Designing a minibinder against RDF protein

The target was RDF protein, or possibly one domain of it. Its site was built mainly from loops and strands, with a small helical contribution, and mixed charged, polar and hydrophobic side chains.

Target sequence: MNREAVQALRDKLVAERDNHAQETWASVKLDAETARLLSERYDNGSTQPLKVSCATAACAAGHACLMAGDVFLVDPMGEFDPGEIVGVDSVETPDGVTRTVEARAQELLGLTRAEANNLFDPHHSHEQTIHLLDQLLADEDIEDYCSENCYDRDDD

The starting binder had 68 residues and two helices joined by a loop.

Starting sequence: GILFKFVGGEEGFEKQFLEQLEEIFEVIKYARKNYNYSEEELDDLFEGLLKRLIYPAEKHLRKVRKRQ

In silico complex, binder last:
Amino acid sequence: MNREAVQALRDKLVAERDNHAQETWASVKLDAETARLLSERYDNGSTQPLKVSCATAACAAGHACLMAGDVFLVDPMGEFDPGEIVGVDSVETPDGVTRTVEARAQELLGLTRAEANNLFDPHHSHEQTIHLLDQLLADEDIEDYCSENCYDRDDD
Amino acid sequence: GILFKFVGGEEGFEKQFLEQLEEIFEVIKYARKNYNYSEEELDDLFEGLLKRLIYPAEKHLRKVRKRQ
């Protein structure tokens, strides 16, 4: 486990609750220029992604990538409108390497696959995600965390 | 890009689910073609996106059926 990275992630999520959502790897709200550029690339048959260095929301994995200086890759898979929110699941590292958000974040945090699966699970609330990070920092086992209680907290 | 969302009543739910599932397959196809991911990385990406589709789908169905 990369203890310093896990601690920094916890502190980031506490500070940025409004930008924390486990339901997405990362979500980007497109301004008019970004939507235009993506649509133009799509129309011209280009597959070159647009690089975005911030997100409207992200899960624990997406925030870990942002902390490392990764940029999100928005693919020109269709035409987009200004104000549209799109999901992002890939990053480019500062070294220019393309990685999935999941694999990159697991590596950055030094987690086992089972630990990462639990920590990044979309069922967790903000508070449950912080609790899992606190358990990691306390050297507690999170590989078998049961998420059944998450459904009971779903108010709409 | 994919941001999974469900609206309306029980009528039309299956169509929304299948359309968004098809978007996942298109993302995987696009990633296989345009990124240098291994098959294991593509499988993991599919599984992660599928979880993010299933969770809001279940949440929506519970809400809709409560209102019956």

All structures and binding outcomes here were computed, not measured. Each variant was made from, and compared with, the current lead, initially the starting design.

1. Y35E+R52A. The binder's loop residue Y35 lay against target L73 and T98 and hydrogen-bonded to D75. In helix 2, R52 hydrogen-bonded to the target backbone at Q22 and F120 and contacted E23, T24, W25 and P122. Predicted affinity fell steeply. No reliable pose emerged, plausibly because two well-connected side chains went at once.

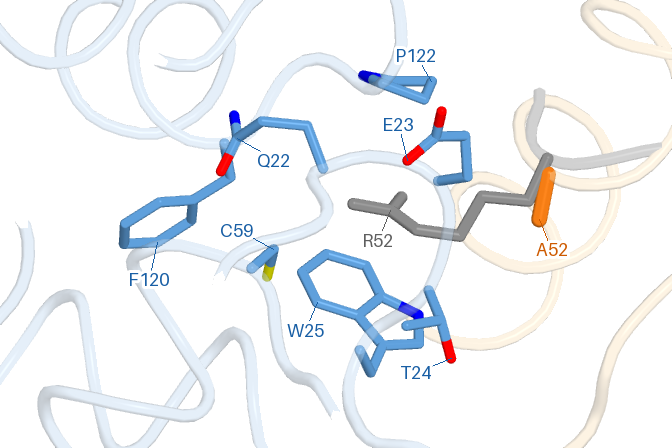
R52A laid onto the earlier pose near target Q22, W25, F120 and P122, with the old side chain gray, the new one orange and target residues blue. The close-ups each come from a single predicted structure, whose polar contacts are dashed; the description keeps to bonds found in a majority of the models.

2. E41R+K59R. In helix 2, E41 had no lasting contact and K59 rested against target D154. The variant was predicted to bind far worse. R41 reached target T100 but sat close to R99, suggesting charge repulsion, while R59 held no contact.

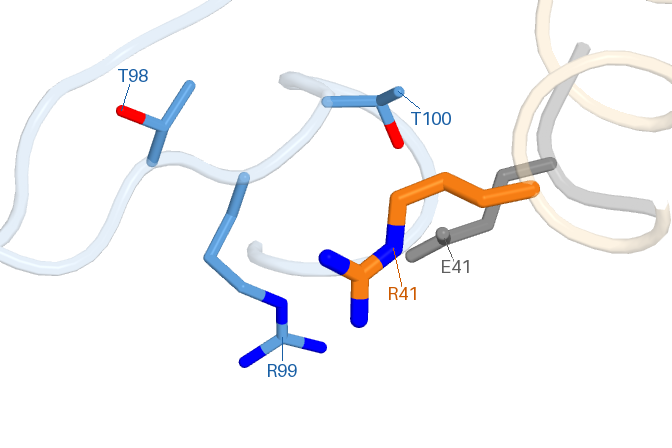
E41R beside target T98, R99 and T100.

3. L45I+K51E. These helix 2 residues touched target D89 and P122, respectively. The pair came out far behind in the prediction. The binder adopted a different pose, with neither new residue engaged. Either the altered branching at 45 or the charge reversal at 51 could have been responsible.

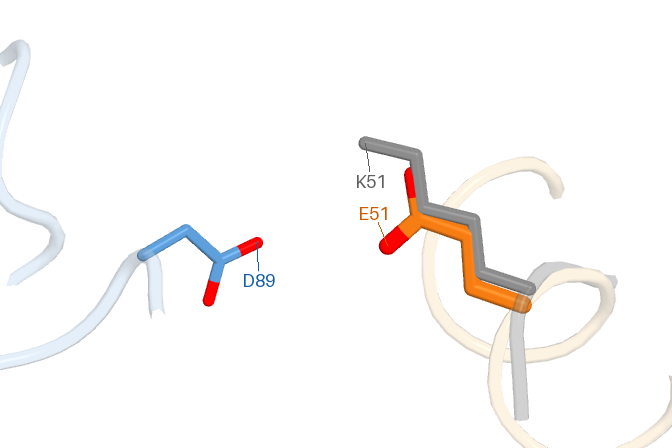
K51E with target D89, the old binder laid onto the new pose.

4. Y37A+D44N. Loop residue Y37 covered target T98, R99 and T100, hydrogen-bonding to S90 and the R99 backbone. D44, in helix 2, formed a salt bridge with target R113. A much weaker binder was expected. The pose was uncertain, perhaps because both the ring and the ion pair were gone.

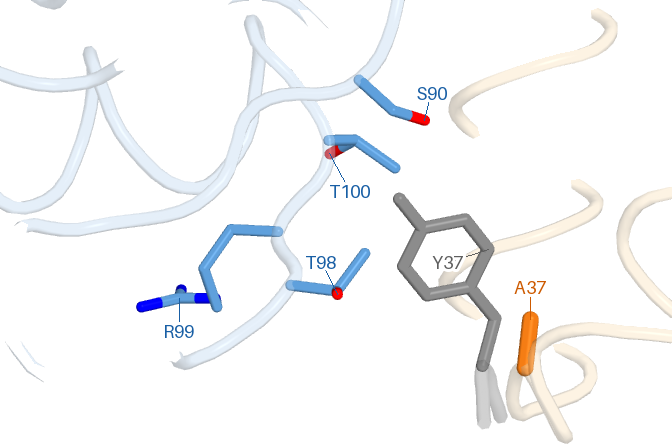
Y37A laid onto the earlier pose near target S90 and T98 to T100.

5. L45Q+L49I. In helix 2, L45 contacted target D89, while L49 only grazed W25 and D89. Predicted affinity was essentially unchanged. Q45 lay against target T100 and I49 took over the D89 contact, so one replacement may have compensated for the other.

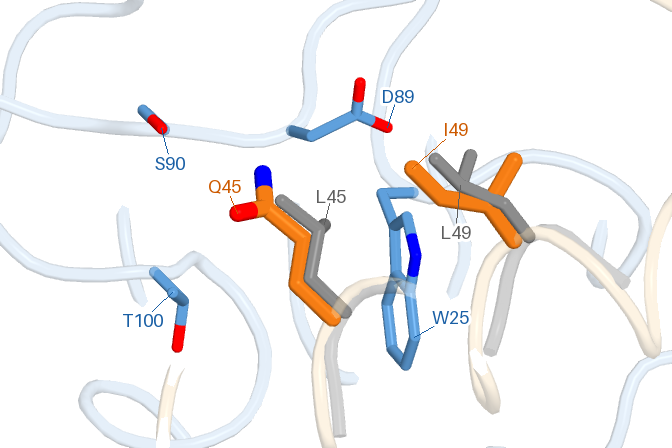
L45Q+L49I near target W25, D89, S90 and T100.

6. G1S+Y37R. The N-terminal G1 brushed target G87, and Y37 covered T98 to T100. This variant was predicted to bind worse. S1 made only glancing contacts. R37 kept target S90 and T100 but lost T98 and R99, suggesting that a flexible cation replaced the ring poorly. New salt bridges, from binder E41 to target R99 and binder K59 to target D156, did not offset the change.

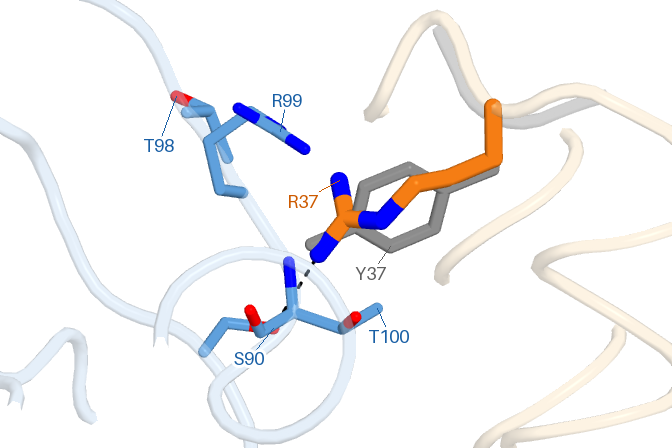
Y37R beside target S90 and T98 to T100.

7. Y37L+Y55S. Y37 lay over target T98 to T100, and Y55, in helix 2, against H123. Predicted affinity dropped sharply, and the binder could not be placed reliably. Losing both aromatic surfaces was a likely cause, though their shares could not be separated.

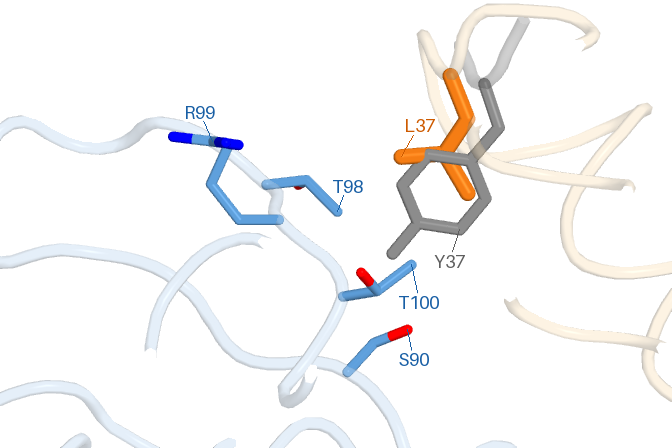
Y37L with target S90 and T98 to T100.

8. A31K+Y37F. A31, in helix 1, had no lasting contact, while Y37 combined ring packing with hydrogen bonds to target S90 and R99. The variant came out ahead in the prediction and became the current lead. K31 formed salt bridges with target D75 and D89 and hydrogen-bonded to S90. F37 still covered T98 to T100. The lysine probably suited the neighboring carboxylates, and with it present the tyrosine hydroxyl appeared dispensable.

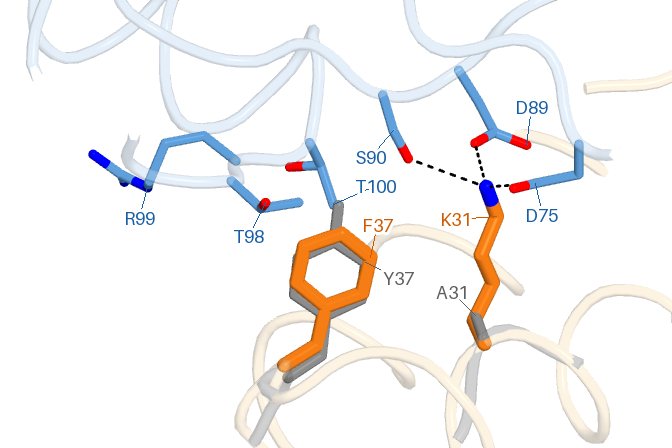
A31K+Y37F among target D75, D89, S90 and T98 to T100.

9. K31N+R62Q. K31 bridged target D75 and D89, while R62, in helix 2, only skimmed Y151. Predicted affinity decreased. Short, neutral N31 hardly reached the aspartates, the likeliest explanation, although Q62 was also disengaged and binder E58 lost its hydrogen bond to target Y151.

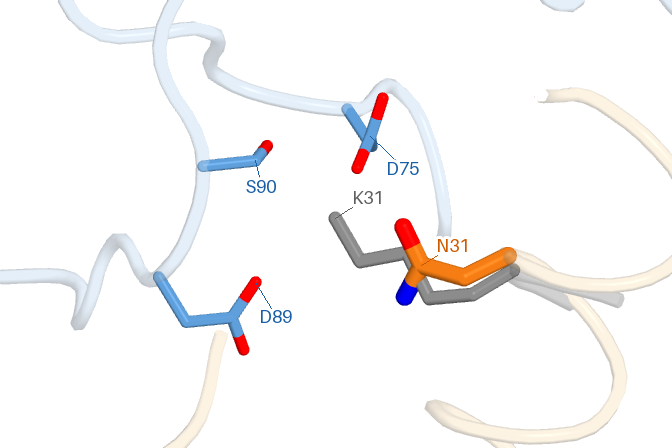
K31N near target D75, D89 and S90.

10. R52G+K59N. R52 held the target backbone at Q22 and F120, and K59 now paired with target D156. The variant was expected to be a weaker binder. G52 made no contact and N59 merely brushed target R153. Losing the arginine's hydrogen bonds probably mattered, and glycine may also have loosened the helix.

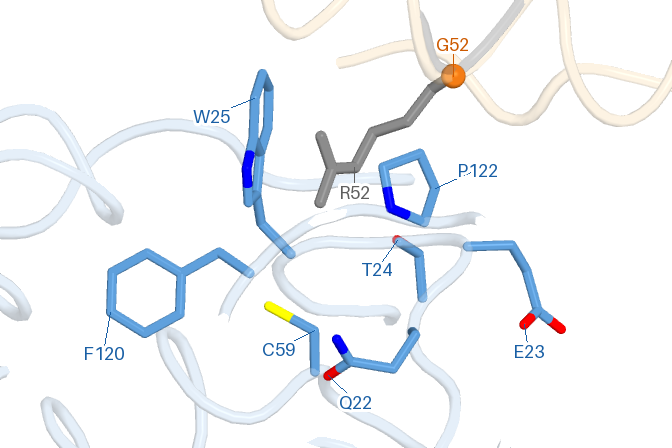
R52G beside target Q22 to W25, F120 and P122.

11. Y30N+G48L. Y30, in helix 1, lay against target T47, D75 and M77, while G48, in helix 2, grazed W25. The prediction put this variant far behind. N30 hydrogen-bonded to target D75 and kept M77 but lost T47, and L48 met E102. Reduced ring packing or added bulk beside a carboxylate may have outweighed the new contacts.

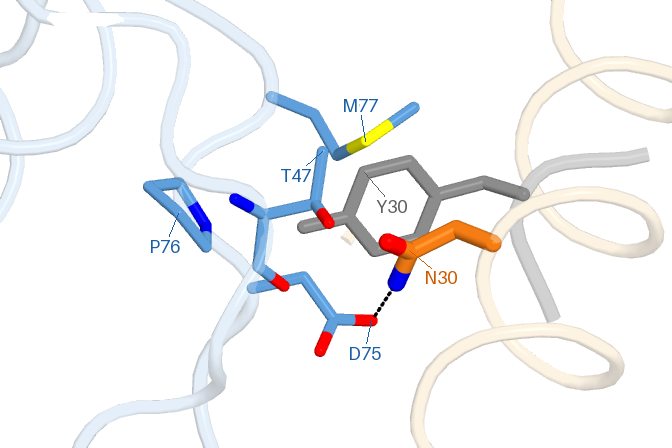
Y30N near target T47, D75, P76 and M77.

12. V27K+F37Q. V27, in helix 1, touched target M77, and F37 covered T98 to T100. Predicted binding weakened. K27 retained M77 and formed salt bridges with target D75 and D89, but Q37 only skimmed the ring's former partners. A second lysine at these aspartates apparently could not make up for that loss.

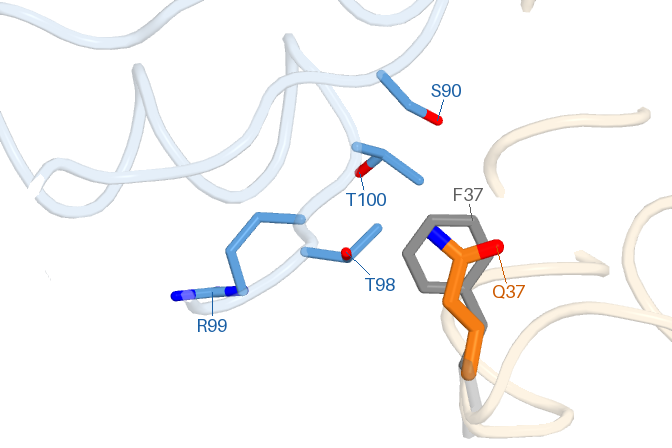
F37Q beside target S90 and T98 to T100.

13. L3H+G12N. In the binder's N-terminal region, L3 contacted target S27, I85, V86 and G87, while G12 had no partner. The variant came out about level in the prediction and was not kept. H3 retained I85 and V86, and N12 stayed unengaged, suggesting some tolerance at both positions.

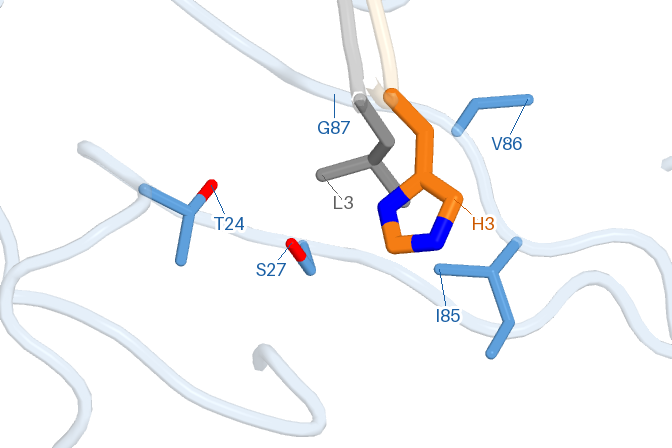
L3H near target S27, I85, V86 and G87.

14. N34S+F37D. N34, in helix 1, rested on target T47, and F37 on T98 to T100. The variant was predicted to bind worse. Both smaller side chains kept only faint contacts. Despite the nearby target R99, D37 formed no salt bridge, consistent with this patch favoring a broad ring over a charge.

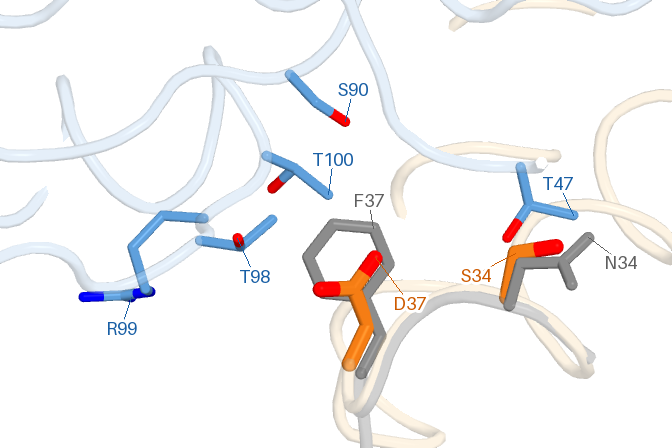
N34S+F37D with target T47, S90 and T98 to T100.

15. P56M+K66R. Neither of these helix 2 residues had a lasting contact. Predicted affinity increased, and this variant became the current lead. M56 lay against target E23, as binder Y55 now did too, and R66 formed a salt bridge with target D155. Removing proline may have regularized the helix, and arginine's reach may have suited the acidic tail, but neither effect was isolated.

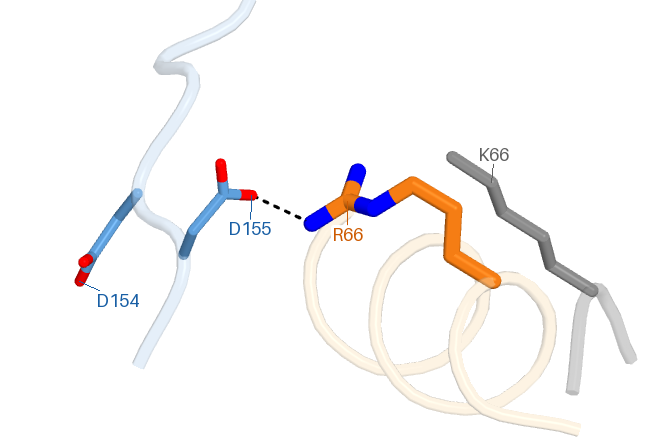
K66R beside target D154 and D155.

16. L45R+K51N. L45 contacted target D89 and K51 contacted P122. A far weaker binder was expected. Yet R45 formed a salt bridge with target D89 and hydrogen-bonded to its backbone and to S90, while N51 still touched P122. Binder G1 lost a backbone hydrogen bond to D89, but the contacts did not explain so large a decline.

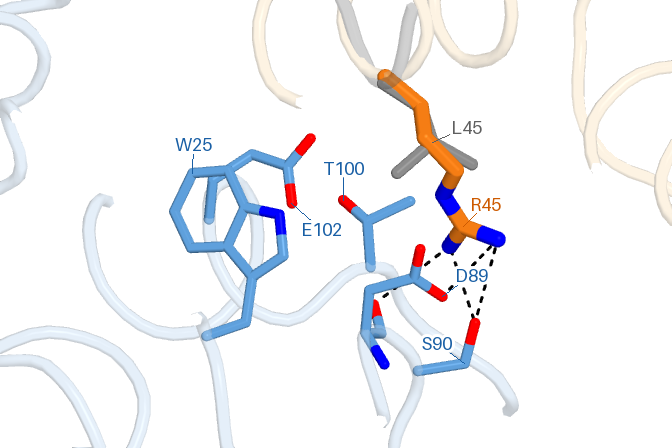
L45R near target W25, D89, S90, T100 and E102.

17. K31P+L45Q. K31 engaged target D75, D89 and S90, and L45 touched D89. Predicted affinity fell heavily, with no dependable pose. Since Q45 had been tolerated earlier, albeit alongside I49, proline was the stronger suspect: it removed the charge and probably distorted helix 1.

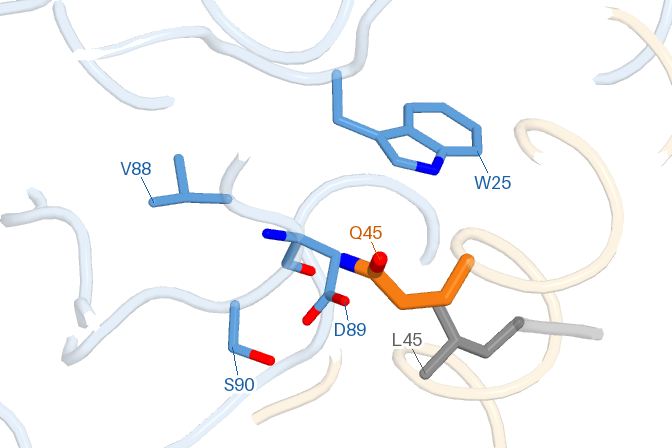
L45Q laid onto the earlier pose near target W25, V88, D89 and S90.

18. M56L+H60F. In helix 2, M56 rested against target E23 and H60 had no partner. The variant was predicted to bind about as well, so the current lead stayed. L56 preserved the E23 contact and F60 found none, suggesting that either aliphatic side chain could serve at 56.

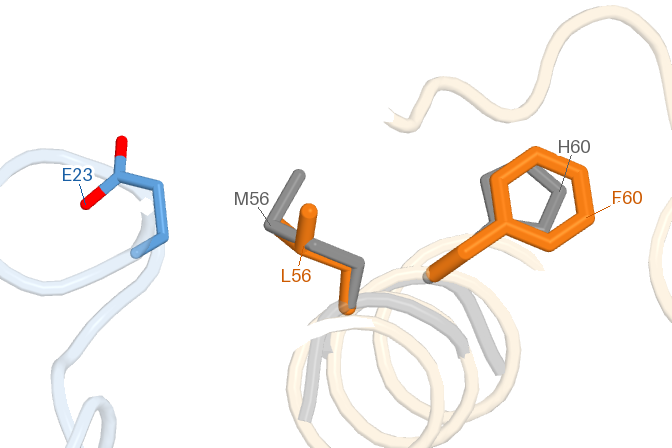
M56L+H60F with target E23.

The best design overall was variant 15, carrying A31K+Y37F+P56M+K66R. It was predicted to bind far better than the start, with a confidently modelled interface.

Final sequence: GILFKFVGGEEGFEKQFLEQLEEIFEVIKYKRKNYNFSEEELDDLFEGLLKRLIYMAEKHLRKVRRRQ

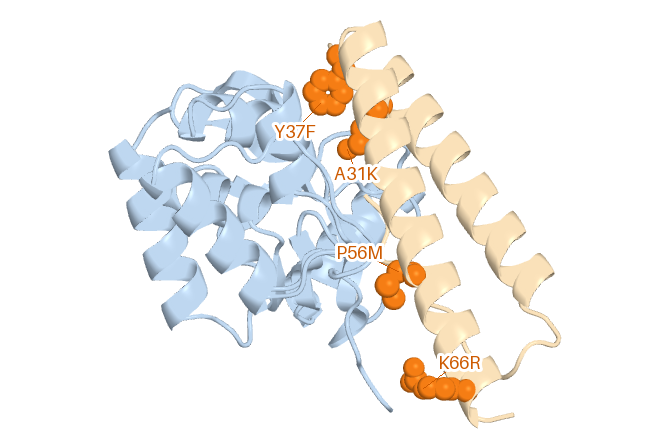
The final complex, with the target pale blue, the binder pale orange and side chains that differ from the start as orange spheres.

Because replacements came in pairs, the preferences of single positions remained inferences. Around helix 1 and the following loop, the predictions favored lysine at binder position 31, between target D75 and D89, and an aromatic ring at 37, over target T98 to T100. They also favored keeping binder Y30 against target T47 and M77, and binder Y35 against target L73, D75 and T98.

Along helix 2, they favored binder D44 opposite target R113, R52 reaching the target backbone at Q22 and F120, and K51 and Y55 beside target P122 and H123. Methionine or leucine at 56 suited target E23, and arginine at 66 paired with target D155.

The predictions disfavored variants with a nonaromatic residue at 37, a shortened side chain at 52, proline at 31, a replacement of K51, or a positive charge at 41 beside target R99. Extra salt bridges did not reliably raise predicted affinity, and the gains came when new ones were added with the aromatic contacts intact.